The target, a host attachment protein from the Terrabacteria group, offers a chemically mixed site in which aromatic and aliphatic side chains lie among acidic and basic ones. A binder must cover the nonpolar surface without burying unpaired charges or bringing like charges together.

Target sequence (possibly a single domain): MKKEVGLWIDHRQAVIVTFVDRVEEIKRIVSGIEKYVAHPGITHRAHDDTTEVRRDRQDRRFDDYLSKYYAEVIAWIRDADSILIIGPGEAKGELQKQLEGQALNDRIVSVETSDRMTEGQVAAKVREYFQG

Starting minibinder: SSLEERYREIRRAVRRARRLARGAGEEAREAFEIMRAIFRFFERRYRRHRERRKREGMSPRARERERDLEYLLDWLFELYERFLEELRRSRRQ

In silico complex, binder last:
Amino acid sequence: MKKEVGLWIDHRQAVIVTFVDRVEEIKRIVSGIEKYVAHPGITHRAHDDTTEVRRDRQDRRFDDYLSKYYAEVIAWIRDADSILIIGPGEAKGELQKQLEGQALNDRIVSVETSDRMTEGQVAAKVREYFQG
Amino acid sequence: SSLEERYREIRRAVRRARRLARGAGEEAREAFEIMRAIFRFFERRYRRHRERRKREGMSPRARERERDLEYLLDWLFELYERFLEELRRSRRQ
């Protein structure tokens, strides 16, 4: 069975459209940024009060949230035979680099720039790409 | 342009959040540094886009990047407004 995946991705969310035996499934993954802000998980147990160290710690935590977002996306798509990546900004290239780091680059059939799309528009774009 | 106006609006929100967090204790200051990390991430992308636009002009690709940044800065402003509201509520309690 061939699994074909197309996704639209930015720094806020990813819309993943999967085809297995003509069965279409849509999955939406939201980045950790909104959850991070709503429930920041504040801790003062770092034992360190300098502003510079505090800033460095929070910069690393933000990078961790973005990495977790991309890892979650990859977990959903890593078993696909073909992967189409689309998006309006830099997130698509950042995802592509993480796929390369996992030796999955040969699965990527295209990385394309697009404007913002509704979920239905993403599904139609992916469907056209793989079936047209 | 409307992108630069959005950037200025976010910067004002960052300054307000810093002032309020400074007076609200250690937890609030830590939370502000989280919000600042998010702002810096998008500020770097904003600056990079502006540099590219100066060199390359407003191509269709540049236009798409600008619309993306406008959306993301609007979203960041919403996050900052929620953070400010939470800081004000916690100080009353």

All structures, and all gains, losses and ties in binding, were computed rather than measured.

The binder initially met the target through helix 2, including I34, I38 and F41, and helix 3, including D68, Y71 and W75. Each variant was built on the best design so far, the incumbent, and compared with it. All edits were to the binder.

## Variant 1: R36Q and F41S

The binder with R36Q and F41S was predicted to underperform the incumbent. In helix 2, F41 had packed against target H11, F62 and L66, whereas the small serine reached only F62, and the pose shifted. Q36 ended a like-charge approach to target R55, but any relief was probably outweighed by the lost nonpolar packing.

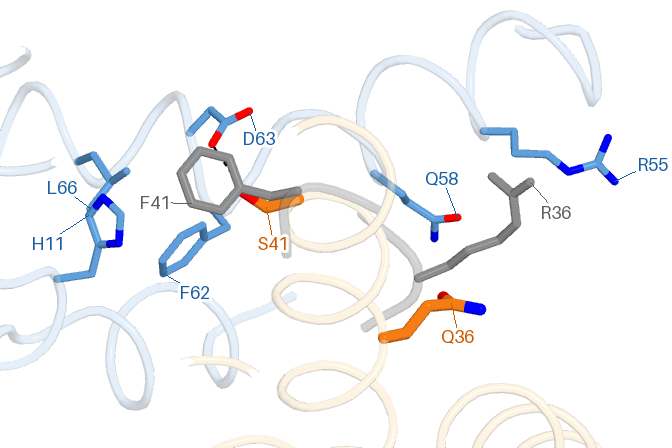
F41S and R36Q near target H11, R55, F62 and L66, with old side chains gray, new ones orange and target residues blue. Throughout, dashed lines are the polar contacts of just the one model drawn; only those that persist from model to model count as bonds in the text.

## Variant 2: R67N and W75A

With R67N and W75A, predicted association was strongly disfavored relative to the incumbent. In helix 3, W75 had covered target R12, I33 and E34 and hydrogen-bonded to E34. Alanine only grazed that surface, N67 gave up a salt bridge to target D115, and the binder moved. Either loss could have contributed.

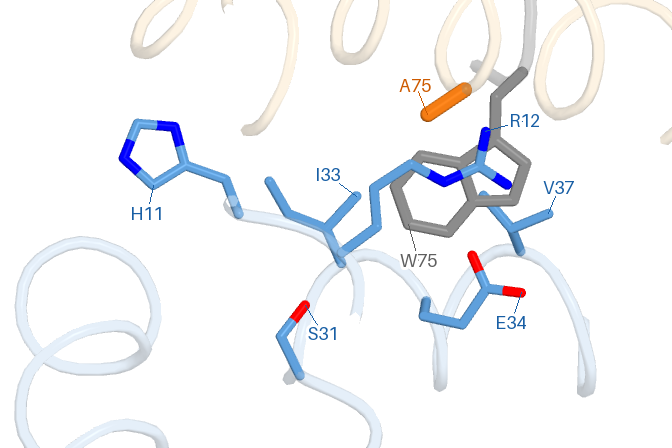
W75A beside target R12, I33 and E34.

## Variant 3: D68L and L72F

Introducing D68L and L72F lowered predicted binding. Leucine at 68 kept contact with target P88 and removed a like-charge approach to target D10, but forfeited a salt bridge with target R116. F72 added packing on target D10 and H11. These polar surroundings may have been poorly suited to extra hydrophobic bulk.

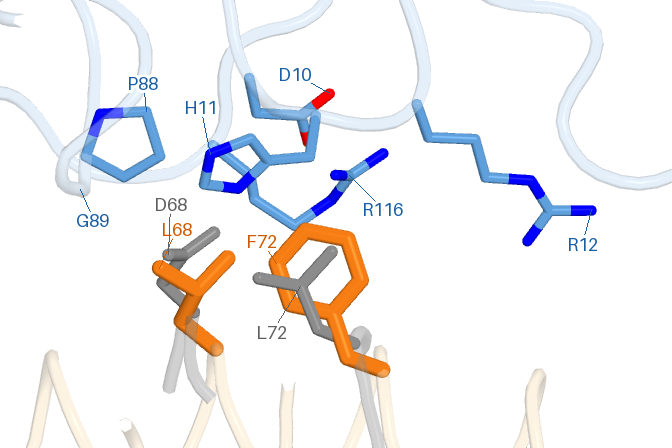
D68L and L72F among target D10, H11, P88 and R116.

## Variant 4: I34L and E86Q

Given I34L and E86Q, the binder was expected to bind better. L34 retained packing on target Y36 and Q58 but left P40, while Q86 lightly touched target V37 and A38. The contacts did not clearly explain the gain, although leucine generally suits helices better than isoleucine. Both edits were carried forward in the new incumbent.

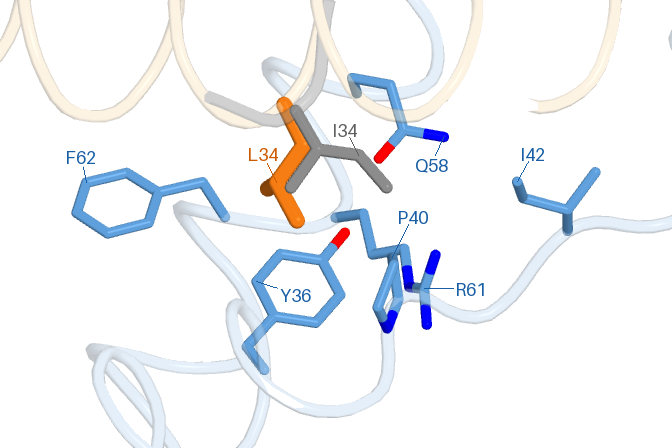
I34L near target Y36, P40 and Q58.

## Variant 5: F41M and Y71F

The binder with F41M and Y71F was predicted to fall far short of the incumbent. Its placement on the target was too uncertain for new contacts to be assigned. The edits removed the ring at 41 and the hydroxyl of Y71, which had hydrogen-bonded to target R12, but their effects could not be separated.

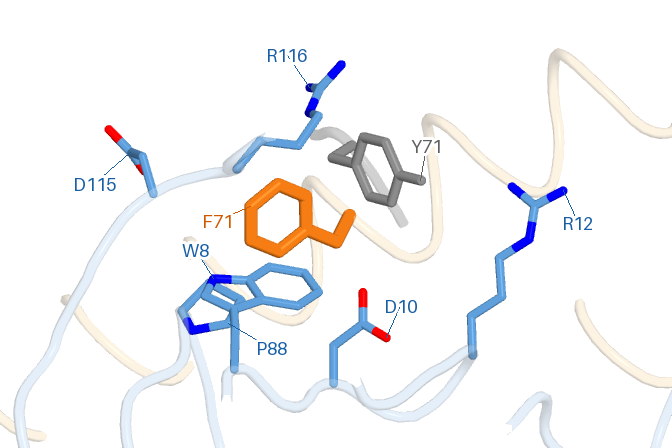
Y71F with target D10, R12 and R116.

## Variant 6: G23R, L72F and R91L

For the binder carrying G23R, L72F and R91L, modelled association was disfavored. Positions 23 and 91 made no persistent target contact before or after. F72 packed on target H11, yet binder E33 lost its salt bridge to target R55. As in variant 3, the larger side chain at 72 brought added contact with no evident benefit.

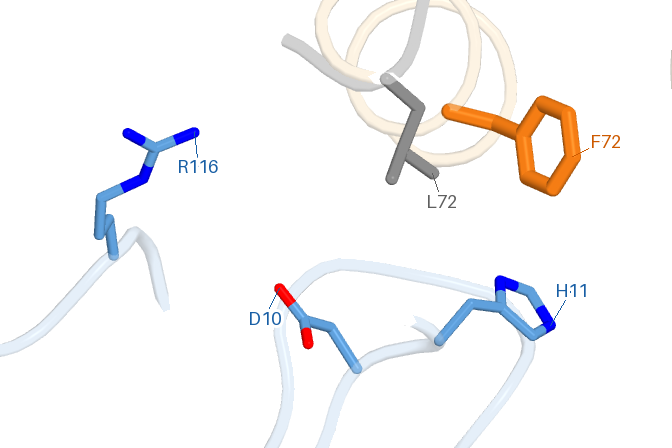
L72F beside target D10, H11 and R116.

## Variant 7: E64F and Y71W

Introducing E64F and Y71W sharply lowered predicted binding. F64 still lay against target T113. W71 packed on target P88, D115 and R116 but lost tyrosine's hydrogen bond and packing with target R12, and the pose changed. Together with variant 5, this suggested that an aromatic ring alone might not suffice at 71.

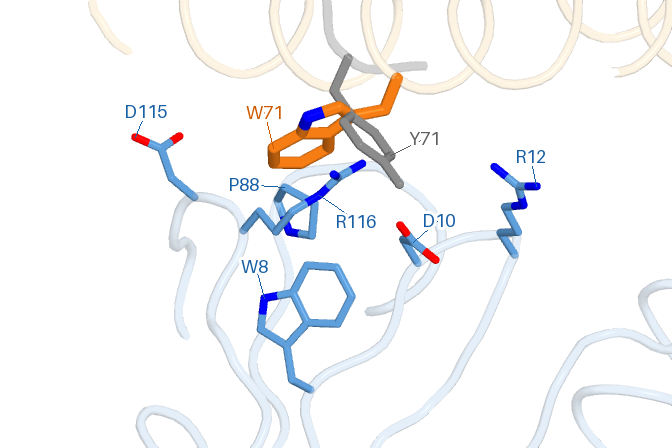
Y71W among target R12, P88, D115 and R116.

## Variant 8: R36K, I38L and D68P

Given R36K, I38L and D68P, the binder was expected to bind far worse. In a shifted pose, K36 faced another positive charge, target R54, and L38 largely lost isoleucine's packing on target I33 and F62. P68 touched target G89 and E90 but lacked the salt bridge to target R116. Proline, having no backbone NH, may also have disturbed helix 3.

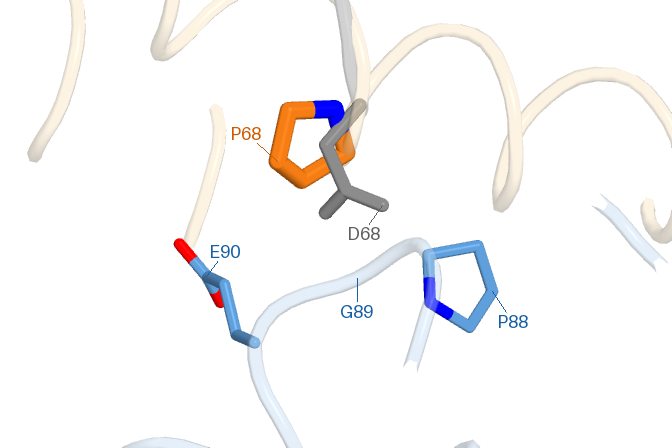
D68P near target P88, G89 and E90, with the old binder superimposed on the new pose.

## Variant 9: E26P, A37S and R53K

The binder with E26P, A37S and R53K was predicted to roughly match the incumbent. S37 hydrogen-bonded to the backbone of target F62, where alanine had made only slight contact. P26 lost packing on target H47 and a salt bridge to target R54, while position 53 stayed out of contact. Gain and loss may have cancelled, and the edits were not kept.

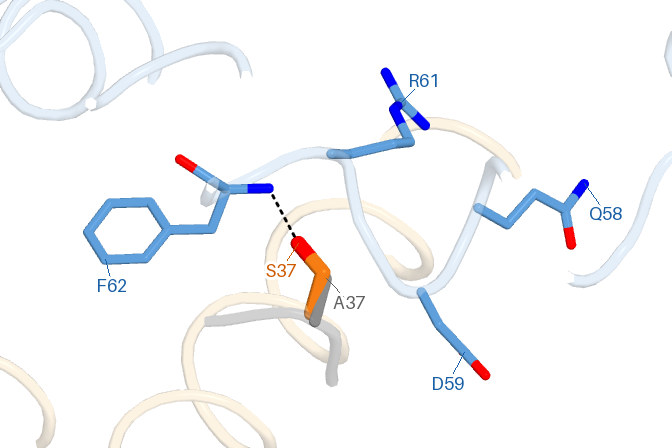
A37S beside target Q58, D59 and F62.

## Variant 10: E26F and E33R

With E26F and E33R, predicted association was less favorable than for the incumbent. F26 traded target H47 and R54 for packing on target R45. Binder E33 had formed a salt bridge with target R55, whereas R33 only brushed target V53 and Q58. Losing the acid at 26 had been tolerated in variant 9, so charge reversal beside the target's arginines was the likelier cause.

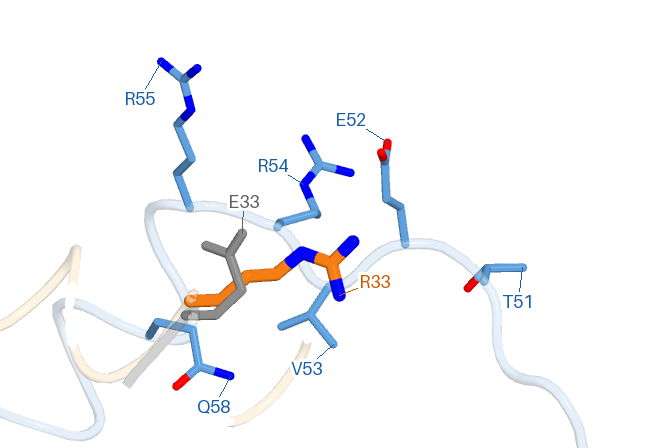
E33R near target V53, R54, R55 and Q58.

## Variant 11: F41L and R45N

Introducing F41L and R45N greatly reduced predicted binding. L41 kept target H11 and F62 but no longer reached L66. The short, neutral N45 could not reproduce arginine's salt bridges to target E90 and E94. The binder shifted, plausibly because neighboring nonpolar and ionic anchors were weakened together.

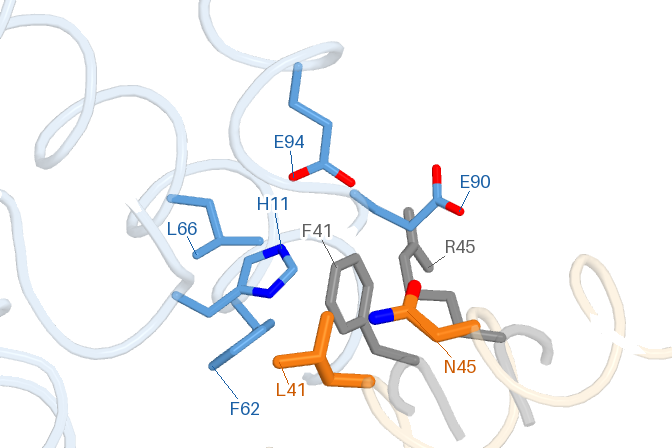
F41L and R45N with target H11, F62, L66, E90 and E94.

## Variant 12: E26D and E64D

Given E26D and E64D, the binder was expected to bind much less well. D26 lost contact with the target, and D64 left target T113 to pack on G89 and form a salt bridge with K92 in an altered pose. Charge was conserved, so aspartate's shorter reach or weaker helix preference may have been responsible.

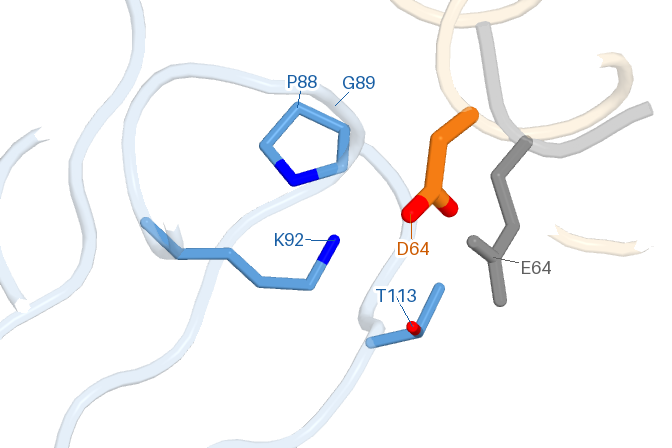
E64D near target G89, K92 and T113, with the old binder superimposed on the new pose.

## Variant 13: A28S, A37S and R82L

The binder with A28S, A37S and R82L was predicted to outbind the incumbent. S28 lay lightly against target P40, and S37 packed on target R61 and hydrogen-bonded to the backbone of target F62. L82 packed on target E34 and A38, where arginine had scarcely made contact. The pose shifted, bringing binder E27 onto target P40 and G41.

Better surface fit probably helped, but no edit could be credited alone, and A37S had also appeared in the neutral variant 9. All three were carried forward in the new incumbent.

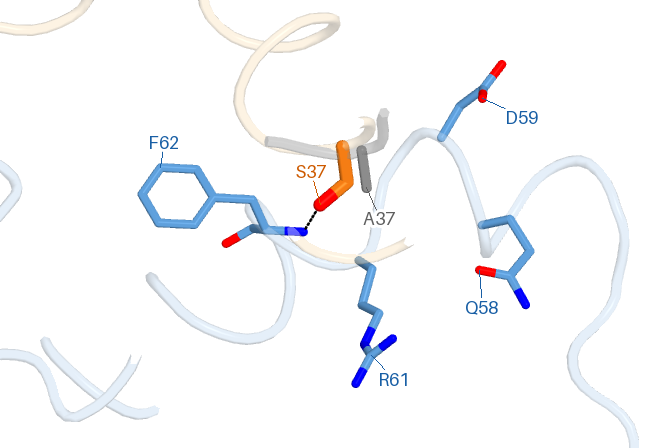
A37S beside target D59, R61 and F62.

## Variant 14: S28N, F41Y and D68E

For the binder carrying S28N, F41Y and D68E, modelled association was on par with the incumbent. N28 remained peripheral. Y41 preserved the ring's packing and added hydrogen bonds to target H11 and E94, while E68 formed a salt bridge with target K92. Binder E64 lost its own bridge to that lysine, and binder R67 its bridge to target D115, perhaps offsetting the gains. The incumbent was retained.

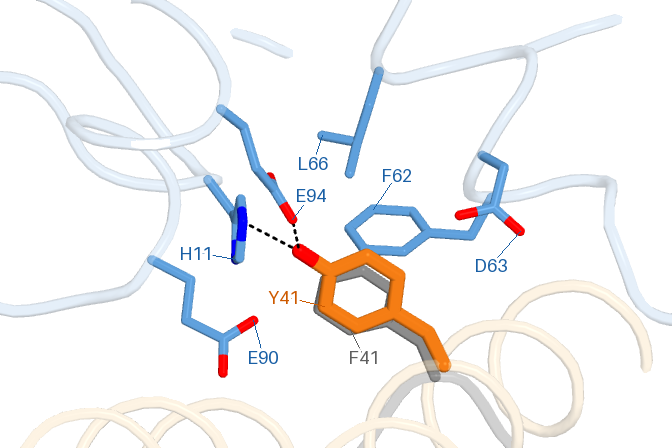
F41Y among target H11, F62, L66 and E94.

## Variant 15: E27I, R44W and W75Q

Introducing E27I, R44W and W75Q lowered predicted binding markedly. No reliable pose emerged, so only the former contacts could be assessed. E27 had packed on target P40 and G41, R44 had bonded to target D63 and the backbone of D59, and W75 had spanned target R12, I33, E34 and F62. Any of these side chains may have been needed.

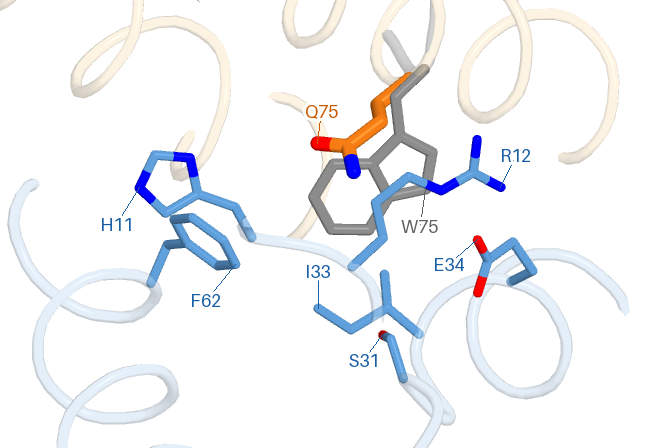
W75Q near target R12, I33, E34 and F62, with the variant superimposed on the earlier design's pose.

## Variant 16: L34W, R44E and W75V

Given L34W, R44E and W75V, the binder was expected to bind far more weakly. W34 added packing on target F62 and Y65 and a hydrogen bond to the backbone of target I33. However, E44 lost contact, presumably repelled by target D59 and D63, and V75 kept only target R12 and I33. Binder S37 also lost its hydrogen bond. The new contacts at 34 apparently did not compensate.

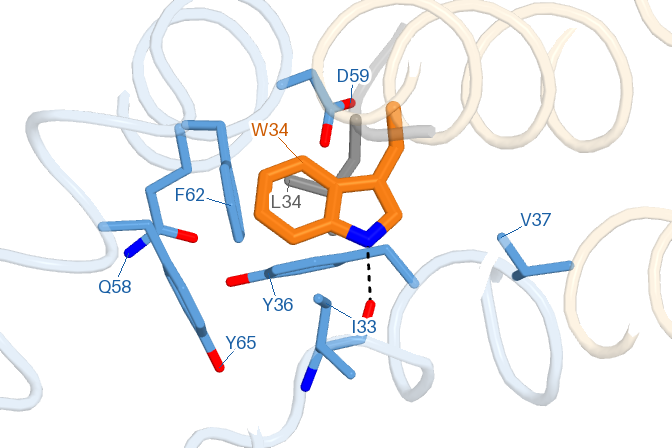
L34W among target I33, Y36, F62 and Y65.

## Variant 17: A31L, E78Q and L79W

The binder with A31L, E78Q and L79W was predicted to underperform the incumbent by a wide margin. L31 kept target P40 but lost Y36, and Q78 gave up a salt bridge to target R12. W79 touched target I33, E34 and V37, just as leucine had. The larger side chains may have forced the accompanying shift in pose.

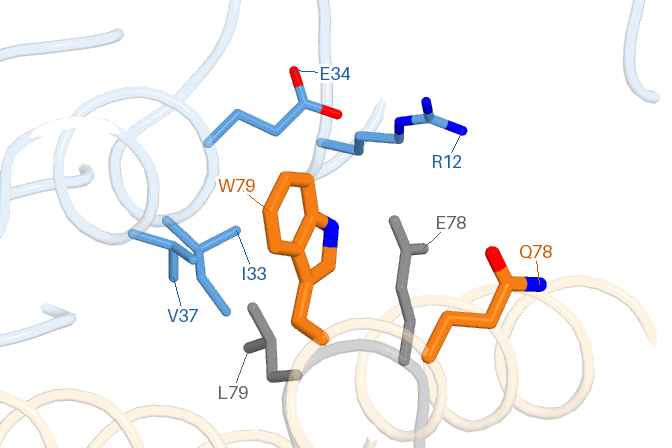
L79W and E78Q beside target R12, I33, E34 and V37.

## The final design

The best design was variant 13, which differed from the start by A28S, I34L, A37S, R82L and E86Q. It was predicted to bind far better than the starting binder, and its interface was modelled with confidence.

Final sequence: SSLEERYREIRRAVRRARRLARGAGEESREAFELMRSIFRFFERRYRRHRERRKREGMSPRARERERDLEYLLDWLFELYELFLEQLRRSRRQ

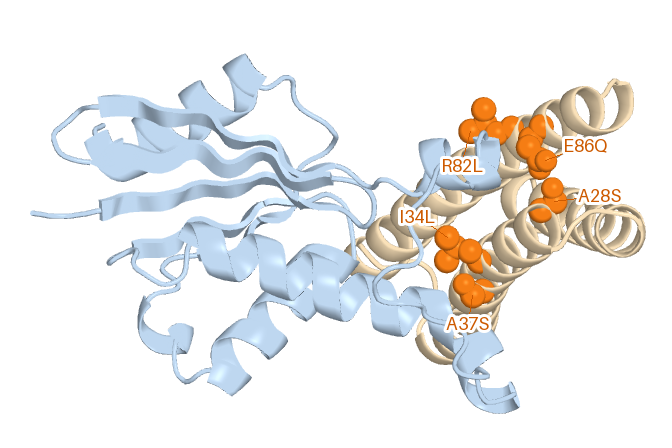
The final complex, with the target pale blue, the binder pale orange and side chains that differ from the start as orange spheres.

## What the target favors

Because edits came in groups, these preferences are inferences. The predictions favored an aromatic ring at binder position 41, phenylalanine or tyrosine, against target H11, F62 and L66. They favored tryptophan at 75 over target R12, I33, E34 and F62, and tyrosine at 71, which finally rested on target P88. Around these, binder L34, I38, L79 and L82 supplied aliphatic packing along target I33 to A38, while the small A31 and S37 fitted close to the target.

At the charged margins, the predictions favored binder arginines at 44, facing target D63, and at 45, facing target E90 and E94. They also favored binder glutamates at 64 and 78, paired with target K92 and R12, and an acid at 68 beside target G89.

Designs were predicted to fare worse when they shrank the aromatic anchors, reversed paired charges, shortened glutamates, placed proline at 68 or added bulk at 31, 34, 71, 72 or 79. Extra contacts were not enough, and both predicted gains kept the aromatic anchors intact while making modest edits around them.